# Designing an antibody Fv against a Flavobacteriales DUF3861 family protein

Target, possibly one domain of the protein: MGKKSNKYKLSLELIELIRPDNSEYLPIVIEFDNHDNIFKIIERMKKRNRFKTEQQSVEFAIGLKLFSEVMLKNKDNPLFE

Starting Fv: VH: QVQLQQSGADLVRPGASVKLSCTASGFSLIINYMHWVKQRPEQGLEWIGRILFGIDDAKYAPKFQDKATLTADTSSNTAYLQLSSLTSEDTAVYYCGRGIGTFSWGQGTTLTVSS VL: DIVMTQSQKLMSTSVGDRVSITCKASQIVDKDVAWYQQKPGQSPKPLIYLAKKRDTGVPDRFTGSGSGTDFTLTINNVQSDDLADYFCLQLDTDPLTFGAGTKLELK

The predicted pose of the binder on its target:
Amino acid sequence: MGKKSNKYKLSLELIELIRPDNSEYLPIVIEFDNHDNIFKIIERMKKRNRFKTEQQSVEFAIGLKLFSEVMLKNKDNPLFE
Amino acid sequence: QVQLQQSGADLVRPGASVKLSCTASGFSLIINYMHWVKQRPEQGLEWIGRILFGIDDAKYAPKFQDKATLTADTSSNTAYLQLSSLTSEDTAVYYCGRGIGTFSWGQGTTLTVSS
Amino acid sequence: DIVMTQSQKLMSTSVGDRVSITCKASQIVDKDVAWYQQKPGQSPKPLIYLAKKRDTGVPDRFTGSGSGTDFTLTINNVQSDDLADYFCLQLDTDPLTFGAGTKLELK
Repeated sequence: MGKKSNKYKLSLELIELIRPDNSEYLPIVIEFDNHDNIFKIIERMKKRNRFKTEQQSVEFAIGLKLFSEVMLKNKDNPLFE
Repeated sequence: QVQLQQSGADLVRPGASVKLSCTASGFSLIINYMHWVKQRPEQGLEWIGRILFGIDDAKYAPKFQDKATLTADTSSNTAYLQLSSLTSEDTAVYYCGRGIGTFSWGQGTTLTVSS
Repeated sequence: DIVMTQSQKLMSTSVGDRVSITCKASQIVDKDVAWYQQKPGQSPKPLIYLAKKRDTGVPDRFTGSGSGTDFTLTINNVQSDDLADYFCLQLDTDPLTFGAGTKLELK
């Protein structure tokens, strides 16, 4: 029907470096669309208990969703051969 | 070398369910899409859906939303197509296909639904 | 759903000929079109992806062209081994949709 997608925001903030340097690293904020309910996918991955921690299941689900969308939008990039 | 090996031909009765398999070799399926396609002589090729193995993220064509269930088992590198409430309209050859810009196709599984 | 129309259902040809098979999308699909060859009793064989890139092992006499809505598969110097069904697939928009096919046969 329509082309509506769910809208998401993800932020990455540096808390601590193992080896501090003189650089200041501002938070990275990304906004992206996805037709999936990513939170339902996260809950499914938690229930599978495939990793040492629930946090790893969350990390895996988010990471793979982001990677797969980049891959689908860049099919001609040699990196994905 | 990428290869997809599908389960053998099956003969089933109307009303039953069936689970067809597609096993991949030569690549890890975790970050790959596996597609399923139905082929009948008069209706041609119809895309059933795809699944992203690592997170069981399945998408279906609307026509198959209530007919098909796609699953994956990453430990065996195998994708599954389950078809429910079978009718004669489900008699077809079913293909799996791996890829994003095109498919590398399995050999096909013939399903016959007959009394 | 995007309809992929192959206007020629059957094409008769001779060995050595040049044949062009067309596929028209009902909406813009950019370049996200693949072409397949299928012989009776066999699974489809990939030929072209992203409208014009040849798949591994596909002879140079197969070329793809087009973008947007109009796509063409051209077979130069047709061989007897090329007699098959040919169909397109759009991968731009779900559900993915196939053309109905064009059968290539000898005169």

Numbering is sequential along each chain. Binder residues are marked VH or VL, and all others belong to the target. Every structure and outcome here is a computed prediction, untested by experiment.

The site is largely helical. VH Ile55 sits against a hydrophobic patch of Ile41, Met45, Phe60 and Leu64, while VH Tyr33 and VH Ile100 cover Met71 and Leu72. Charged residues flank these surfaces: Asp36, Arg44, Arg48 and Lys65 by CDR-H2, and Lys75 and Asp76 by VL. The starting design is the first lead.

## Variant 1

The changes are VH Ile55Asp and Asp56Met with VL Lys31Tyr and Leu50Asp. All told, this variant is predicted to bind more weakly, and it has no reliable pose. VH Asp55 would put charge into the hydrophobic patch, and VL Asp50 would face Asp76. The other changes remove salt bridges to Arg48 and Asp76. Any of these could contribute, and the lead stays.

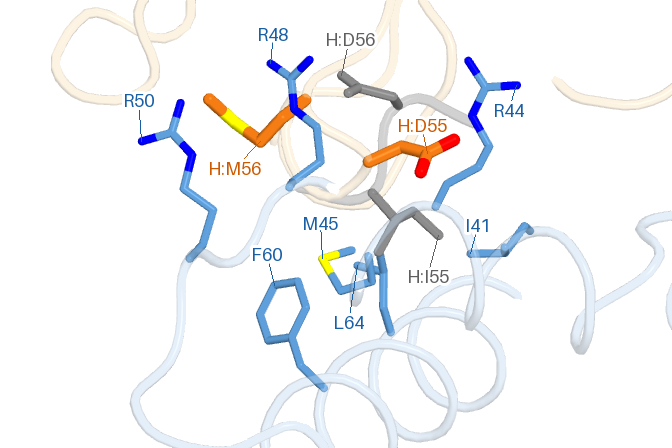
VH Ile55Asp and Asp56Met near Ile41, Met45, Arg48 and Phe60, with old side chains gray, new ones orange and target residues blue. In every panel, a dashed line is a polar contact in that particular model; the text goes by what most predictions agree on, which may be fewer bonds.

## Variant 2

This variant carries VH Ser28Asn, Asn32Lys, Tyr33Phe and Ile100Val. Against the current lead, it is predicted to be a poorer binder, with an uncertain placement. VH positions 28 and 32 have no steady contacts to lose. The shorter VH Val100 may cover Met71, Leu72 and Lys75 less well, but the cause is not isolated. Nothing is kept.

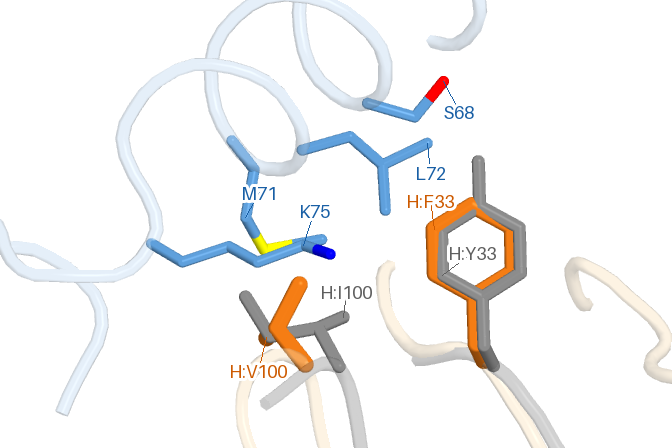
VH Ile100Val and Tyr33Phe beside Ser68, Met71, Leu72 and Lys75.

## Variant 3

Next come VH Leu52Val, Asp56Tyr, Lys59Gly and Ile100Leu. With the current lead as the baseline, they lower predicted affinity and are dropped. No dependable pose emerges. In the lead, VH Asp56 pairs with Arg48 and VH Lys59 with Asp36, and neither replacement can form a salt bridge. The aliphatic swaps may also disturb the fit near Ser68 and Leu72.

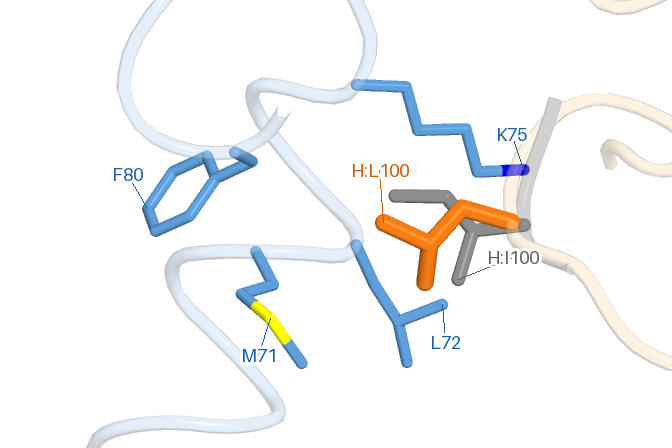
VH Ile100Leu with Met71, Leu72, Lys75 and Phe80.

## Variant 4

With VH Ile31Val, Gly54Arg, Ile55Tyr and Asp56Gly, the Fv is expected to grip the target less well. The model cannot place it with confidence. VH Arg54 and Tyr55 add bulk by the hydrophobic patch, with the arginine also near Arg50, and VH Gly56 gives up the charge that pairs with Arg48. Crowding and lost pairing are plausible causes. The lead is unchanged.

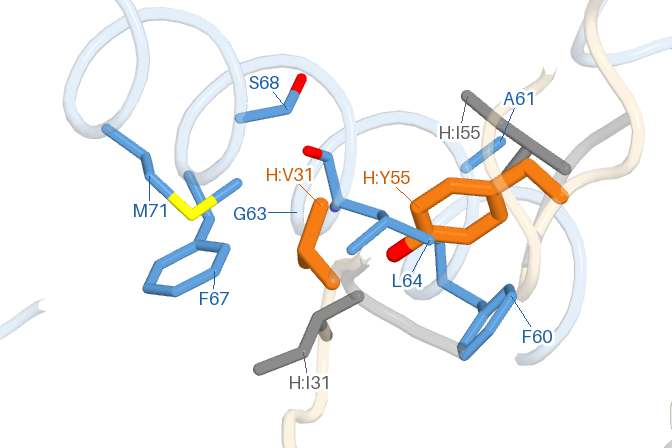
VH Ile55Tyr and Ile31Val, overlaid on the lead's pose, near Phe60, Leu64 and Phe67.

## Variant 5

Predicted binding after VH Ile31Val, Tyr33Leu, Asp56Glu and Asp57Lys deteriorates, and the pose is unresolved. VH Lys57 puts a positive charge where aspartate pairs with Lys65, and VH Leu33 removes the ring lying on Ser68, Met71 and Leu72. Either could outweigh the more conservative changes. The set is discarded.

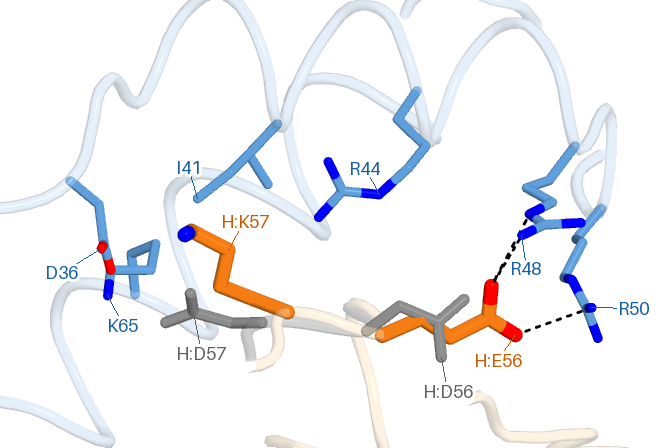
VH Asp57Lys and Asp56Glu among Asp36, Arg44, Arg48 and Lys65.

## Variant 6

Here VH Ile100Trp joins VL Lys31Tyr. Overall, the pair is predicted to bind more weakly, without a trustworthy pose. Tryptophan may be too large for the space isoleucine fills by Met71, Leu72 and Lys75, and tyrosine cannot keep the salt bridge to Asp76. Neither goes forward.

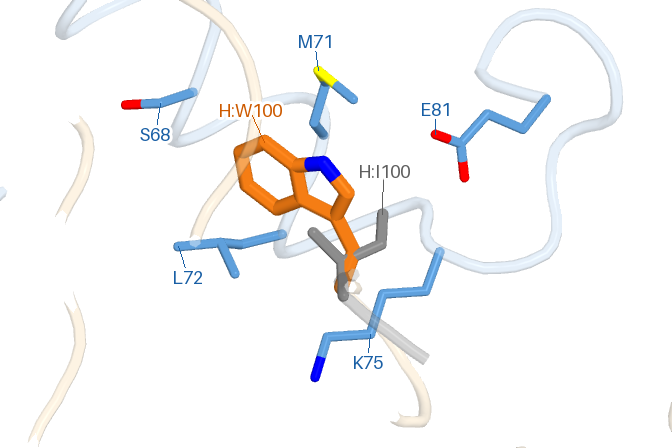
VH Ile100Trp near Met71, Leu72, Lys75 and Glu81.

## Variant 7

Against the current lead, VH Asp57Ser and Lys59Asn leave predicted binding about the same. VH Asp57 pairs with Lys65 but lies close to the like charge of Asp36, whereas serine hydrogen-bonds to both. VH Asn59 trades the Asp36 salt bridge for packing and a hydrogen bond with His35.

Elsewhere, VH Leu52 settles on Ser68, VH Thr74 hydrogen-bonds to Arg50 and VL Lys53 pairs with Asp76. VH Asp56 loses its packing on Arg48, and VH Ile100 its backbone hydrogen bond to Lys75. Gains and losses seem to cancel, and the lead stays.

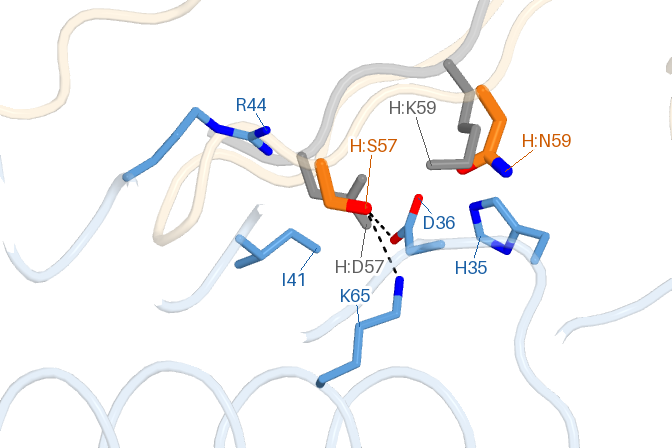
VH Asp57Ser and Lys59Asn with His35, Asp36 and Lys65.

## Variant 8

This variant combines VH Ile31Tyr and Ile100Asp with VL Asp32Tyr and Leu50Thr. Relative to the current lead, it lowers predicted affinity and yields no credible pose. VH Asp100 brings charge to Met71 and Leu72, VL Tyr32 forfeits the Lys75 salt bridge, and VL Thr50 offers less packing surface. VH Tyr31 may also crowd Leu64 and Phe67. None is retained.

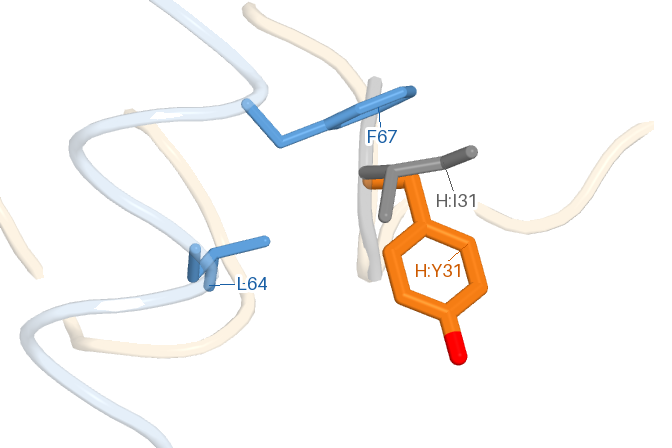
VH Ile31Tyr beside Leu64 and Phe67.

## Variant 9

With VH Ile30Leu, Gly54Arg and Gly101Ser plus VL Lys31Arg, the modelled grip is worse and the placement uncertain. The VH positions involved only graze the target, so the old contacts explain little. Arginine may not fit where VH Gly54 approaches Met45, Arg50, Phe60 and Leu64. The lead holds.

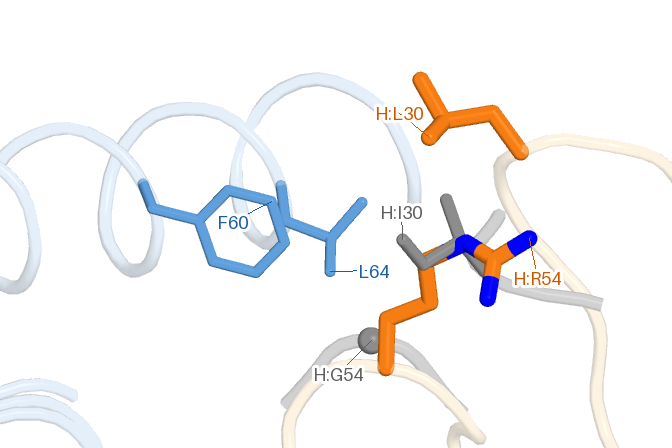
VH Gly54Arg and Ile30Leu near Phe60 and Leu64.

## Variant 10

Predicted binding after VH Asp57Asn and Gly101Ala improves. Asparagine replaces the Lys65 salt bridge with a hydrogen bond and removes the like charge beside Asp36. Unlike in variant 7, VH Lys59 is retained. Alanine's methyl group packs on Lys75, which glycine only brushes. Either change may account for the gain, and both enter the new lead.

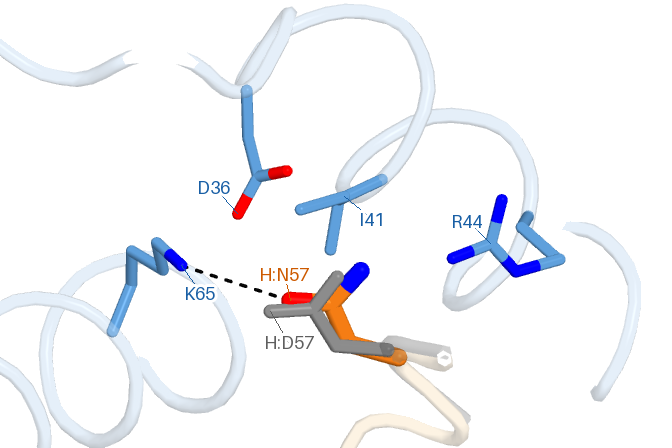
VH Asp57Asn with Asp36, Arg44 and Lys65.

## Variant 11

The only change is VH Asp56Glu. On balance, it is predicted to bind more strongly and becomes the lead. Glutamate gives up some packing on Arg48 but keeps that salt bridge and the backbone hydrogen bond to Arg44. It also pairs with Arg50, probably thanks to its longer reach. This suggests that the companion changes caused the decline in variant 5.

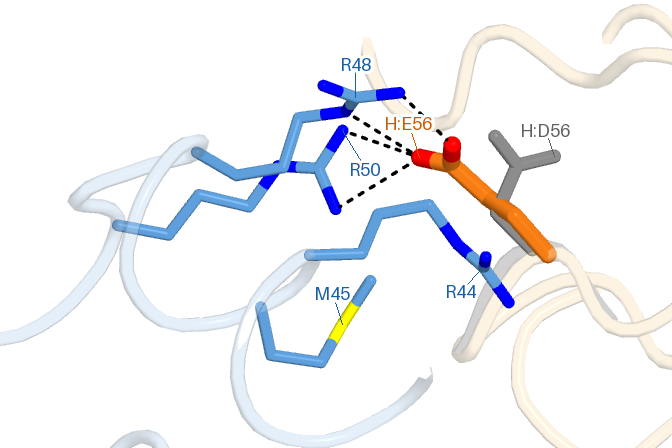
VH Asp56Glu among Arg44, Met45, Arg48 and Arg50.

## Variant 12

Against the current lead, VL Lys31Arg and Asp32Gly are predicted to make a poorer binder. Arginine keeps the Asp76 salt bridge but not lysine's packing. Glycine loses both packing and charge pairing with Lys75, and the VH Ile100 backbone hydrogen bond to Lys75 also disappears. A looser hold on that lysine is the likely cost, and the pair is dropped.

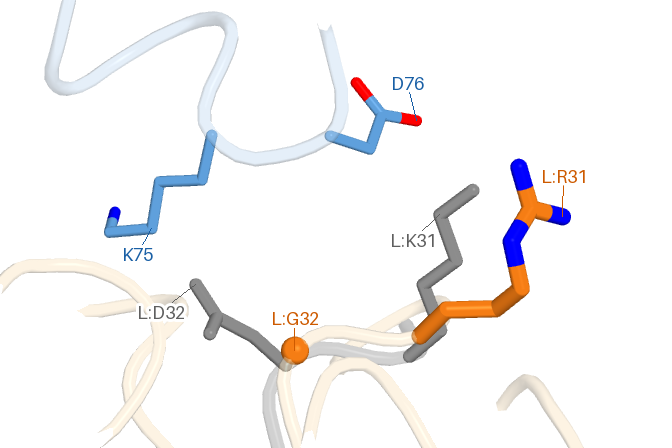
VL Lys31Arg and Asp32Gly beside Lys75 and Asp76.

## Variant 13

Taking the current lead as the baseline, VH Ile30Val, Ile31Thr and Phe53Val with VL Thr93Glu raise predicted affinity. VH Val30 still rests on Phe60, while VH Thr31 keeps Leu64 but loses Phe67. The other positions have no steady contact before or after. The contacts do not explain the gain, and the whole set is carried forward.

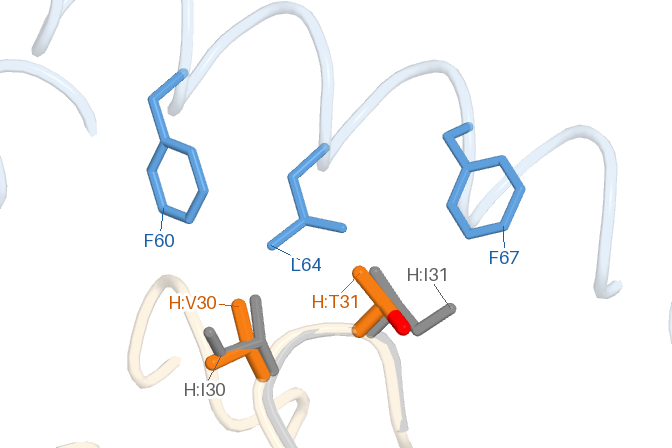
VH Ile31Thr and Ile30Val with Phe60, Leu64 and Phe67.

## Variant 14

With VH Tyr33Arg, Ile55Val and Ala101Gly plus VL Leu50Val, the predicted grip is far worse, and no reliable pose remains. Arginine brings charge to the Met71 and Leu72 surface. The other changes trim side chains that pack on the hydrophobic patch or on Lys75. These costs may add up, and the lead stays.

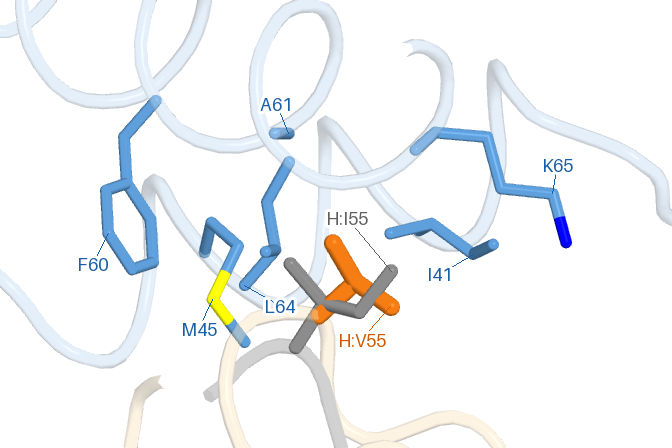
VH Ile55Val, overlaid on the lead's pose, near Ile41, Met45, Phe60 and Leu64.

## Variant 15

Predicted binding after VH Leu29Met, Tyr33Phe and Ile55Leu with VL Asp94Leu improves. VH Leu55 keeps isoleucine's contacts and also reaches Ala61, while neighboring VH Glu56 now packs on Met45. VH Phe33 holds Ser68 and Leu72 but loses Met71. VH Met29 and VL Leu94 make no steady contact. Fuller packing in the patch is a plausible, unisolated cause. The set is adopted.

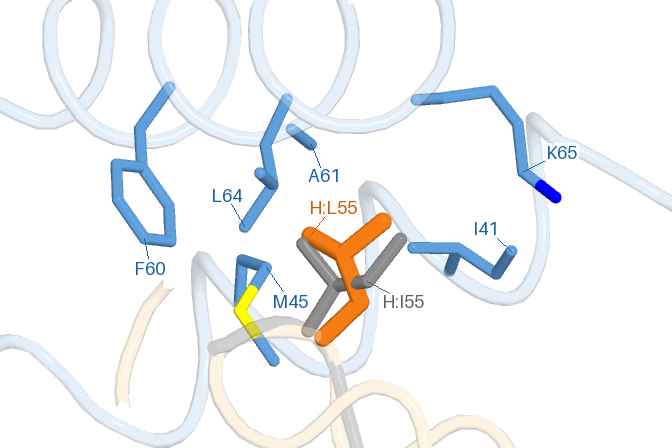
VH Ile55Leu against Ile41, Met45, Phe60, Ala61, Leu64 and Lys65.

## The final design

Variant 15 is the best overall, with a confidently modelled interface and far better predicted binding than the start. It accumulates the changes of variants 10, 11, 13 and 15.

Final Fv: VH: QVQLQQSGADLVRPGASVKLSCTASGFSMVTNFMHWVKQRPEQGLEWIGRILVGLENAKYAPKFQDKATLTADTSSNTAYLQLSSLTSEDTAVYYCGRGIATFSWGQGTTLTVSS VL: DIVMTQSQKLMSTSVGDRVSITCKASQIVDKDVAWYQQKPGQSPKPLIYLAKKRDTGVPDRFTGSGSGTDFTLTINNVQSDDLADYFCLQLDELPLTFGAGTKLELK

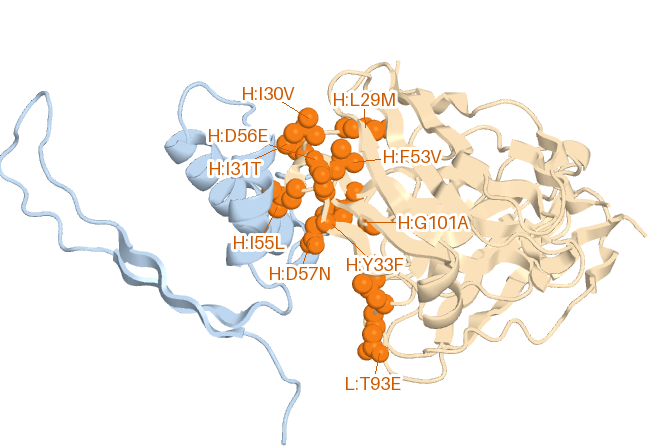
The final complex, with the target pale blue, the binder pale orange and side chains that differ from the start as orange spheres.

## What the target wants

The predictions favor a hydrophobic center: leucine at VH 55 in the Ile41, Met45, Phe60 and Leu64 patch, an aromatic ring at VH 33 on Ser68 and Leu72, and isoleucine at VH 100. Modest side chains at VH 30 and 31 suffice along Phe60 and Leu64.

At the rim, the best-supported choice is glutamate at VH 56, reaching Arg48 and Arg50. Near Asp36, the favored arrangement is neutral VH Asn57, which hydrogen-bonds to it in the final model, alongside VH Lys59. Lys75 is held by VH Ile100, VH Ala101, VL Asp32, VL Leu50 and the VL Leu91 backbone. VL Lys31 pairs with Asp76, and VL Lys53 with Glu81.

The predictions argue against charge at VH 33, 55 or 100, bulky replacements at VH 54, 55 or 100, and loss of the acids at VH 56 and VL 32. These cautions come from combined changes, so each is an inference.